The target was curlin from Roseobacteraceae.

Target sequence: MKFFLSTIAITALTAGTALAGNVSIVDQLGLGNAQGTFQGGDGNLSLTGQVGIANGSLTIQDGFGNTSGTAQIGVGNMSVTDQWGTGNVAGTLQVGTNGHYSETNQAGHGNVSLTVQSDAYTPAHP

Starting minibinder sequence: DRRYRMTLNEEEAAEFVEELRASGDPEAEIIADAIEAFMEMAREYAPDGEKTRMNIDFVFPEEDDQ

Computed backbone of the complex, before any changes:
């Protein structure tokens, strides 16, 4: 069942009705997961979910209306998201036990990026 | 590490989601769910919904002969 990811989507929809300020929602399950969030400006939304062991996440948002969603499932995954500007949207999914590292840097207006890192799934014919 | 990048528009991403779900791989199902959730977020929050494009990076551990 897809409750975790569906919950993230539902939360993003309800958080988008906030009048002012920044919103950061963090859900951590397991051992030794760590995250940091810095939000400057207004209307920024950050969602972080970590499931497993020793996953690390850092999200930096500076500006207006930037949205970030990060999901780490497994062991030793590390993610850094840095958004500067207006209306940037970033998603990060890391799945596995090999310790994926992702860094997303967005500057400007309306940049949209999704990063998926996976141990087991290999696209045979994209 | 080896990196494989896909850049997909909304229609191409929906087709990729169908392929992922058809594979029967539990990890592929997680990836499919994440892509759908991200597309809903992008439609809601991105200023230019018509030109939404996703970069999907697959990173493999380095191994003999991929």
């Amino acid at each position: 069942m897809k409750f975790f990811l569906s919950t993230i989507a539902i939360t993003a929809l309800t958080a988008g009705t906030a009048l002012a300020g920044n919103v950061s929602i963090v859900d951590q399950l397991g051992l030794g997961n760590a995250q940091g969030t810095f939000q400057g400006g207004d209307g920024n939304l950050s969602l972080t979910g970590q499931v497993g062991i020793a996953n690390g996440s850092l999200t930096i948002q500076d500006g207006f209306g930037n949205t970030s969603g990060t999901a780490q499932i497994g062991v030793g995954n590390m993610s850094v998201t840095d958004q500067w500007g207006t209306g940037n949207v970033a998603g990060t999914l890391q799945v596995g036990t090999n310790g994926h590292y992702s860094e997303t840097n967005q500057a400007g207006h309306g940049n949209v990026s999704l990063t998926v890192q996976s141990d087991a799934y290999t696209p045979a014919h994209p | 590490d080896r990196r494989y990048r896909m850049t997909l528009n909304e229609e191409e991403a929906a087709e990729f989601v169908e392929e992922l779900r058809a594979s029967g791989d539990p990890e592929a199902e997680i990836i499919a769910d994440a892509i759908e959730a991200f597309m809903e977020m992008a439609r809601e929050y991105a200023p230019d919904g018509e030109k939404t494009r996703m970069n999907i990076d697959f990173v493999f551990p380095e191994e003999d002969d991929q």

All structures and changes in binding described here were predicted by computation, and none was measured in an experiment.

## Step 1: positions 46 and 59

The binder received Ala46→Leu in a loop and Val59→Ala in its second strand, a pair expected to reduce affinity. One swap added hydrophobic bulk and the other removed some. Neither the starting binder nor the variant could be placed reliably on the target, so no contact explained the result. The starting sequence remained the working design.

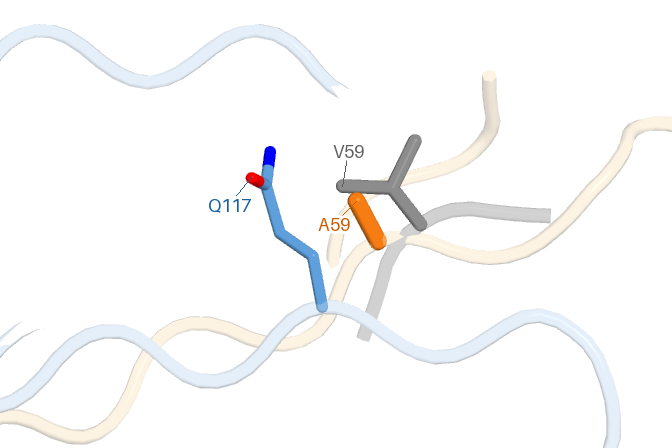
The binder's Val59→Ala swap, with the old side chain in gray, the new one in orange and target Gln117 in blue. These views use one predicted model apiece and draw its polar contacts as dashes; the text follows the consensus of the predictions, so the two can differ.

## Step 2: positions 38 and 57

Phe38→Leu in the second helix and Asp57→Val in the second strand together lowered predicted affinity. An aromatic ring gave way to a smaller aliphatic group, and an acid to a nonpolar side chain. With the binding geometry still uncertain, the loss could not be traced to either, and both were dropped.

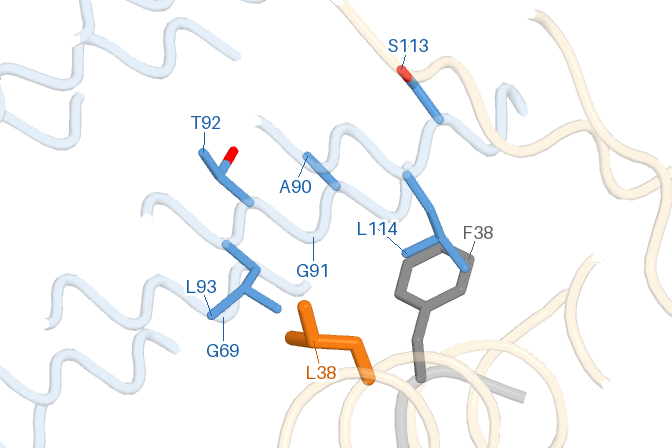
Phe38→Leu, drawn with target Gly69, Ala90 through Leu93, Ser113 and Leu114.

## Step 3: position 41

A single swap in the second helix, Met41→His, was expected to weaken binding. Histidine is more polar and less inclined to form a helix than methionine, but there was no trustworthy model of the complex to show whether that mattered. Met41 stayed.

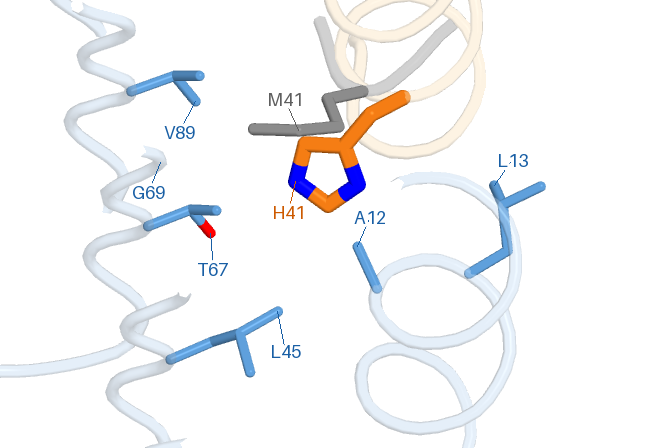
Met41→His, shown with target Ala12, Leu13, Leu45, Thr67, Gly69 and Val89.

## Step 4: positions 25 and 37

Asp25→Tyr in a loop was combined with Ala37→Lys in the second helix, and computed affinity fell. The swaps added a ring and made the binder less negative, yet it still had no well-defined position on the target. Neither was kept.

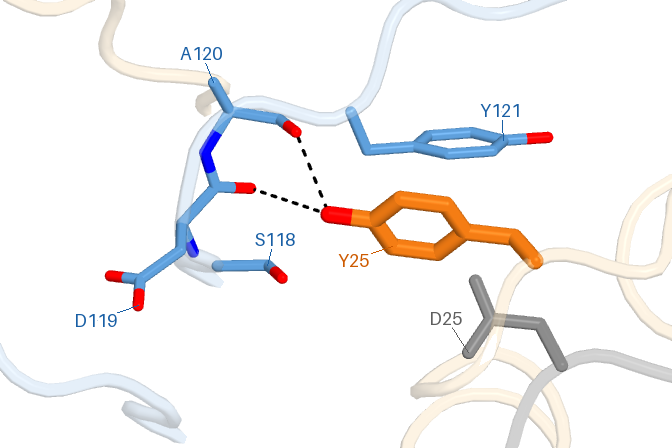
Asp25→Tyr, shown with target Ser118, Asp119, Ala120 and Tyr121.

## Step 5: positions 23, 45 and 53

Ser23→Asp in the first helix, Tyr45→Asn in the second and Arg53→Pro in a loop left predicted affinity about the same. The complex remained too uncertain for contacts to be read, and the swaps could have been individually neutral or have offset one another. The working design was unchanged.

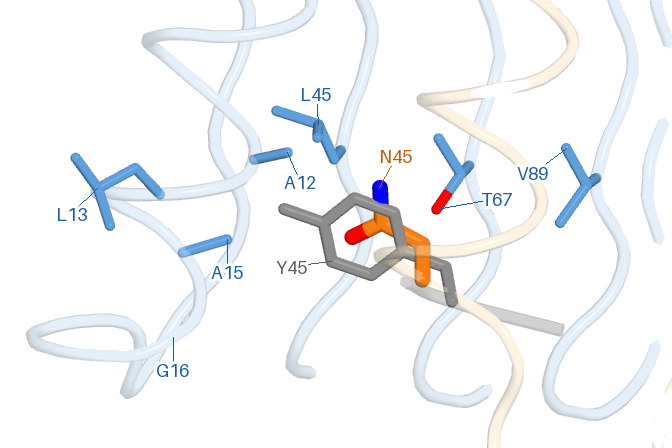
Tyr45→Asn, drawn with target residues including Ala12, Gly16, Leu45 and Thr67.

## Step 6: positions 34 and 53

Ala34→Gly in the second helix was paired with the loop swap Arg53→Pro, and the combination was expected to enhance affinity. For the first time, the binder took up a credible position on the target. Its Gly34 grazed target Leu5 and Leu93, while Pro53 made no consistent contact.

Removing a methyl group may have let the helix approach more closely, and proline may have stiffened the lead-in to the second strand. Pro53 had brought no gain with its step 5 partners, but neither swap was tested alone. Both entered the working design.

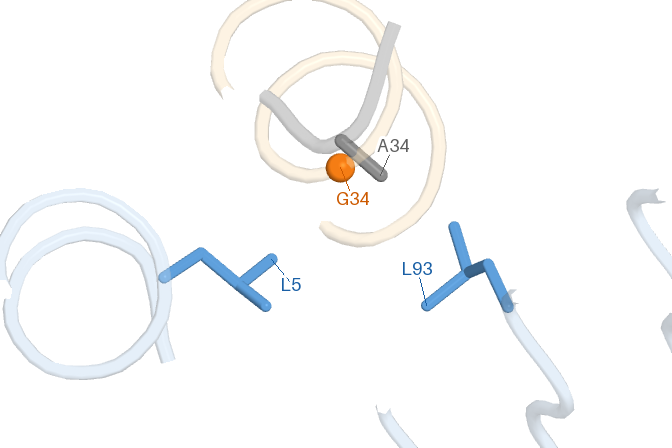
Ala34→Gly, with target Leu5 and Leu93.

## Step 7: position 55

Asn55→His, in the second strand, made no appreciable difference to expected affinity. Asn55 had shared a backbone hydrogen bond with target Leu114, whereas His55 only brushed target Ser113 and Leu114. Elsewhere, binder Glu27 gained a hydrogen bond to the backbone of target Ala120, which may have compensated. The working design retained Asn55.

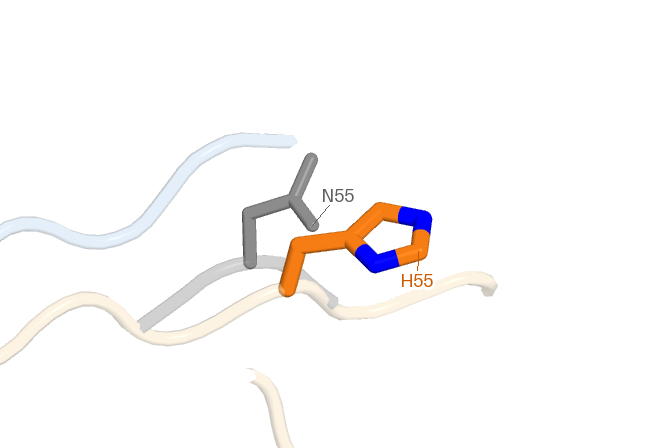
Asn55→His, with no target residue near enough to be drawn.

## Step 8: positions 6, 52 and 54

Met6→Arg in the first strand, Thr52→Ile in a loop and Met54→Val in the second strand jointly raised predicted affinity. None of the old residues had held a stable contact. Ile52 now rested against target Val112 and Leu114, Val54 also met Leu114, and Arg6 just reached target Pro126.

Isoleucine and valine are hydrophobic and favor an extended backbone, so they plausibly suited this nonpolar face of a target strand. The second helix also shifted its contacts: binder Ile35 replaced Ile31 against target Val116, and binder Phe38 left target Val112 while gaining Ile8 and Gly69. Binder Glu27 lost a hydrogen bond to the backbone of target Asp119. All three swaps were carried forward, their separate shares unknown.

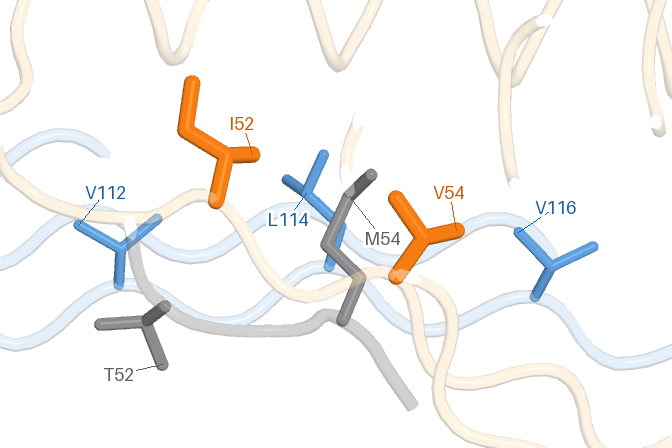
Thr52→Ile and Met54→Val with target Val112, Leu114 and Val116, the old binder overlaid on the new pose.

## Step 9: position 55

Asn55→His was tried on the updated working design, where it was expected to enhance affinity. In this setting Asn55 had hydrogen-bonded to target Ser113 and paired its backbone with target Leu114 and Val116. His55 preserved those bonds and exchanged a further hydrogen bond to the Leu114 backbone for packing against that residue.

The gain came despite lost contacts from binder Phe38, Asp57 and Val59 to target Ile8, Gln117 and His100, respectively. The contrast with step 7 suggested that histidine helped only once the neighboring strand was better seated. His55 was kept.

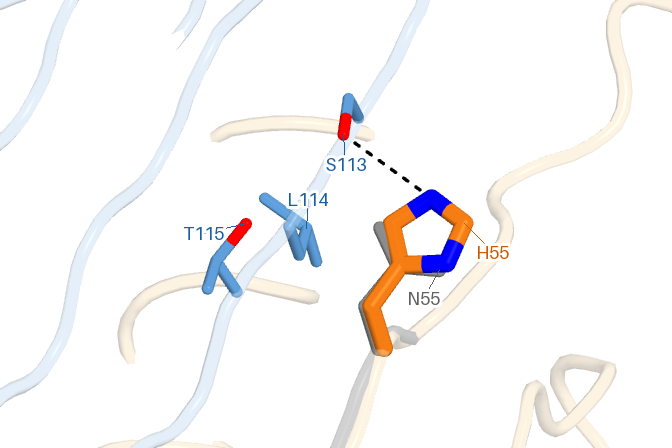
Asn55→His, with target Ser113, Leu114 and Thr115.

## Step 10: positions 4, 6 and 50

With Tyr4→Glu and Arg6→Ala in the first strand and Glu50→Ser in a loop, modelled affinity held roughly level. Tyr4 had leaned on target Pro123, and Glu4 found no lasting partner. Position 6 was disengaged before and after, while Ser50 kept a faint contact with target Val112 but not Gly110.

Binder Glu27 and Phe58 lost some packing, perhaps offset by new hydrogen bonds from Asp57 to target Gln117 and between the backbones of Val59 and target Ala120. The swaps were not adopted.

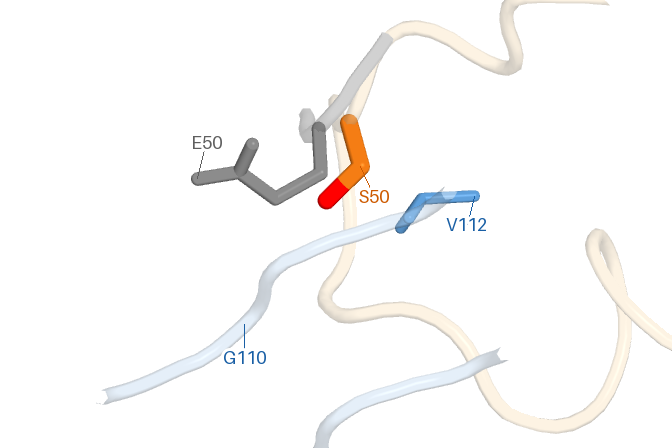
Glu50→Ser, with target Gly110 and Val112.

## Step 11: positions 46 and 54

The loop swap Ala46→Leu, together with Val54→Gln in the second strand, was expected to reduce affinity sharply. Ala46 had lightly touched target Val89 and Val112, and Val54 had sat against target Leu114. Afterward the binder could no longer be positioned with confidence.

Leucine may have been too large for the space, and glutamine a poor match for a hydrophobic neighbor. Leu46 had also been part of the unfavorable step 1, though never alone. The variant was discarded.

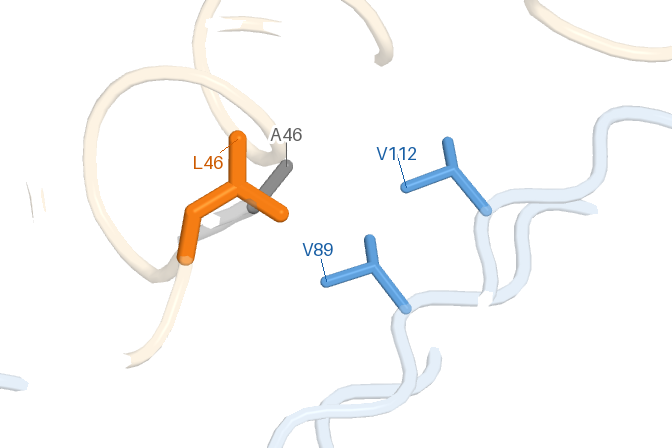
Ala46→Leu, with target Val89 and Val112.

## Step 12: positions 39 and 44

Met39→Tyr and Glu44→Gln, both in the second helix, produced a large fall in predicted affinity. Met39 had skimmed target Leu114, while Tyr39 had no persistent contact. Gln44 kept the packing against target Leu13 and added hydrogen bonds to the backbone of target Ala12 and Leu13.

However, binder Ile52 came away from target Val112 and Leu114, and binder Tyr4 from target Pro123. The bulky tyrosine may have disturbed the fit, although the pair was not separated. New hydrogen bonds apparently did not make up for lost hydrophobic packing, and both swaps were dropped.

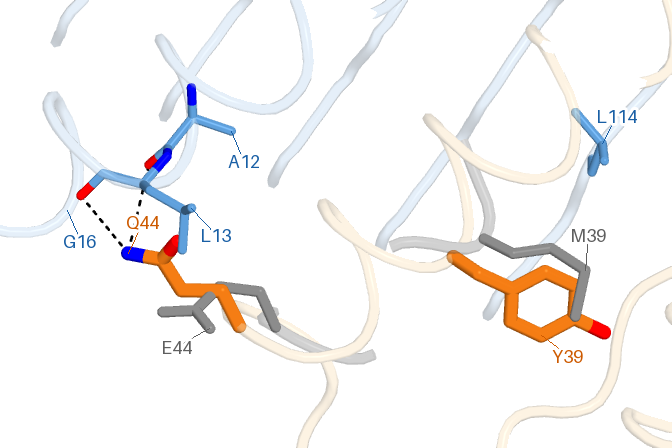
Glu44→Gln and Met39→Tyr, with target Ala12, Leu13, Gly16 and Leu114.

## Step 13: positions 38 and 58

Phe38→Thr in the second helix and Phe58→Leu in the second strand were expected to weaken binding greatly. Phe38 had covered target Gly69, Thr70, Ala71, Gly91, Thr92, Leu93 and Leu114, of which Thr38 reached only Leu114. Phe58 had spanned target Val116, Gln117, Ser118, Tyr121 and Pro123, and Leu58 retained only Ser118.

Glycines and alanines leave a shallow hollow on a sheet where a flat ring can lie, and threonine was probably too small to fill it. Both sites lost packing, so neither could be blamed alone, and a new contact from binder Ile31 to target Ser118 did not rescue the variant. Both phenylalanines stayed.

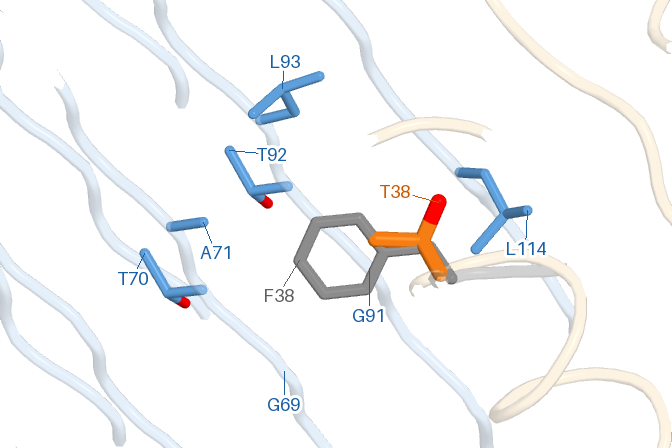
Phe38→Thr, with target Gly69 through Ala71, Gly91 through Leu93, and Leu114.

## Step 14: positions 45 and 56

Tyr45→Asn in the second helix and Ile56→Leu in the second strand improved computed affinity. Tyr45 had lain against target Ala12, Gly16, Leu45 and Thr67, hydrogen-bonding to the backbone of the first two. The smaller Asn45 engaged only Thr67, through packing and a hydrogen bond. Leu56 met target Val116, as isoleucine had.

Farther away, binder Phe16 gained packing and Glu19 a hydrogen bond with target Tyr121, and binder Phe38 regained target Ile8. The pair may have let the whole binder settle more favorably, outweighing the local loss of contact. Both swaps joined the working design.

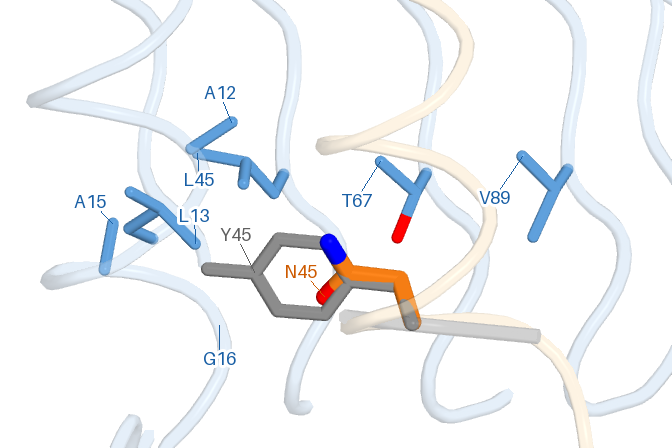
Tyr45→Asn, with target residues including Ala12, Gly16, Leu45 and Thr67.

## Step 15: positions 30, 31 and 57

Ile30→Leu and Ile31→Met in the second helix, with Asp57→Ser in the second strand, were expected to reduce affinity substantially. Position 30 still touched target Met1, while position 31 moved from target Val95 to Ser118. Ser57 preserved the backbone pairing with target Val116 and Ser118 but lost aspartate's hydrogen bond and packing with target Gln117.

Target Tyr121 gained a contact with binder Asp25 but lost Phe16 and Glu19, and binder Tyr4 left target Pro123. Backbone pairing thus seemed insufficient without the surrounding side-chain contacts. None of the swaps was retained.

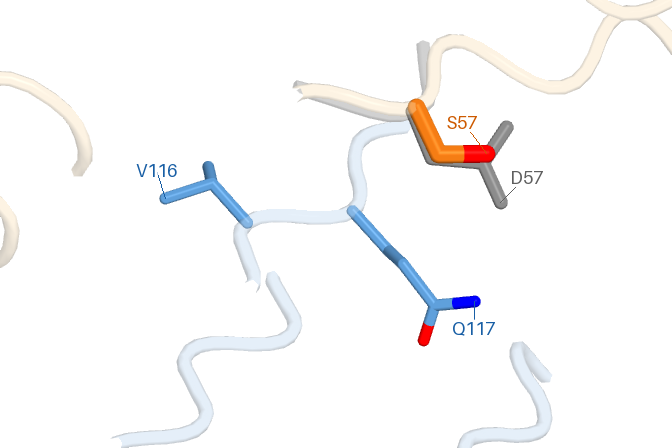
Asp57→Ser, with target Val116 and Gln117.

## Step 16: positions 27 and 47

After Glu27→Ile in the second helix and Pro47→Gln in a loop, expected affinity was essentially unchanged. Ile27 lay against target Ala120, as glutamate had. Gln47 traded proline's contact with target Gly110 for packing and a hydrogen bond with target His109, possibly an even exchange. The working design stood.

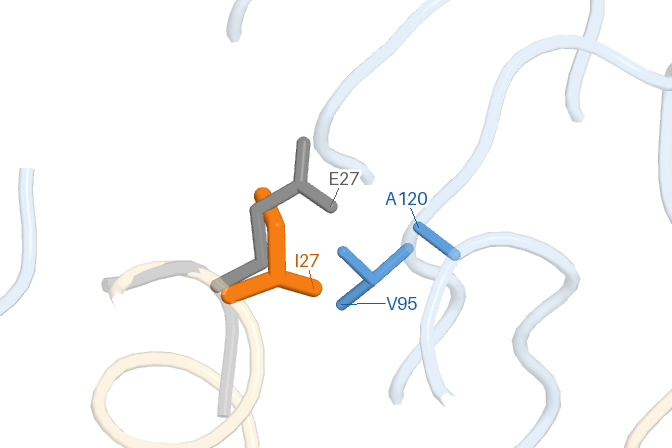
Glu27→Ile, with target Val95 and Ala120.

## Step 17: position 27

Glu27→Asp, alone in the second helix, was expected to enhance affinity. Both acids rested against target Ala120, so the contacts did not explain the gain. Aspartate keeps the charge on a shorter, less flexible side chain, which may have suited this spot near the start of the helix. The swap was kept.

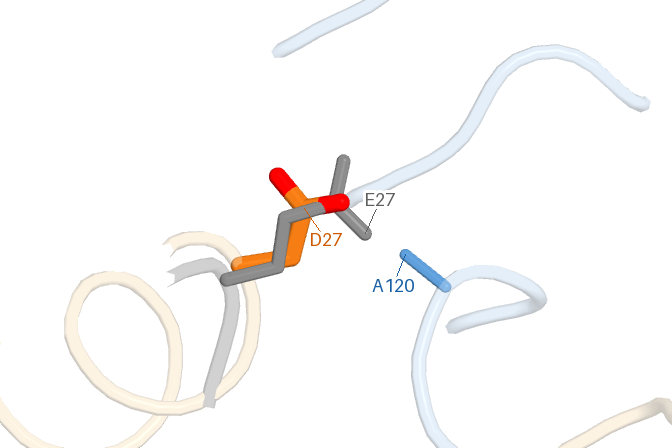
Glu27→Asp, with target Ala120.

## What the predictions favor

The working design after step 17 was the best overall, with a confidently modelled interface and far better predicted binding than the start. It carried Met6→Arg, Glu27→Asp, Ala34→Gly, Tyr45→Asn, Thr52→Ile, Arg53→Pro, Met54→Val, Asn55→His and Ile56→Leu.

Final sequence: DRRYRRTLNEEEAAEFVEELRASGDPDAEIIADGIEAFMEMARENAPDGEKIPVHLDFVFPEEDDQ

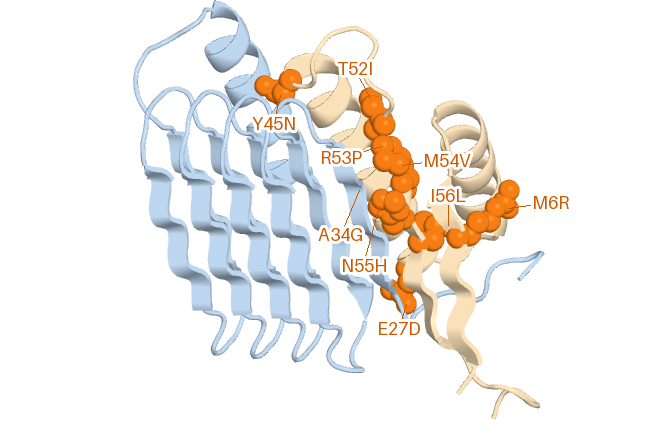
The whole final complex, with the target in pale blue, the binder in pale orange and the side chains that differ from the start as orange spheres.

The predictions favored a binder that paired its backbone, through residues 53, 55, 57 and 59, with the target strand bearing Leu114, Val116 and Ser118. Aliphatic side chains at binder positions 52, 54 and 56 covered target Val112, Leu114 and Val116, while the binder's polar His55 and Asp57 hydrogen-bonded to target Ser113 and Gln117.

Around that strand, the preferred designs had an aromatic ring at binder position 38, over target Gly69 and Gly91, and another at 58, beside target Tyr121 and Pro123. Binder Phe16 and Glu19 also held Tyr121. Aspartate was preferred to glutamate at binder position 27, while a small Gly34, a rigid Pro53 and a compact, polar Asn45 were supported only as parts of combinations.

The changes to avoid, each tested alongside others, were shrinking the two phenylalanines, adding bulk at binder positions 39 or 46, making position 54 polar, and replacing Asp57 along with Ile30 and Ile31. Extra hydrogen bonds at the edge did not improve predicted affinity when hydrophobic packing on the target strand was lost with them.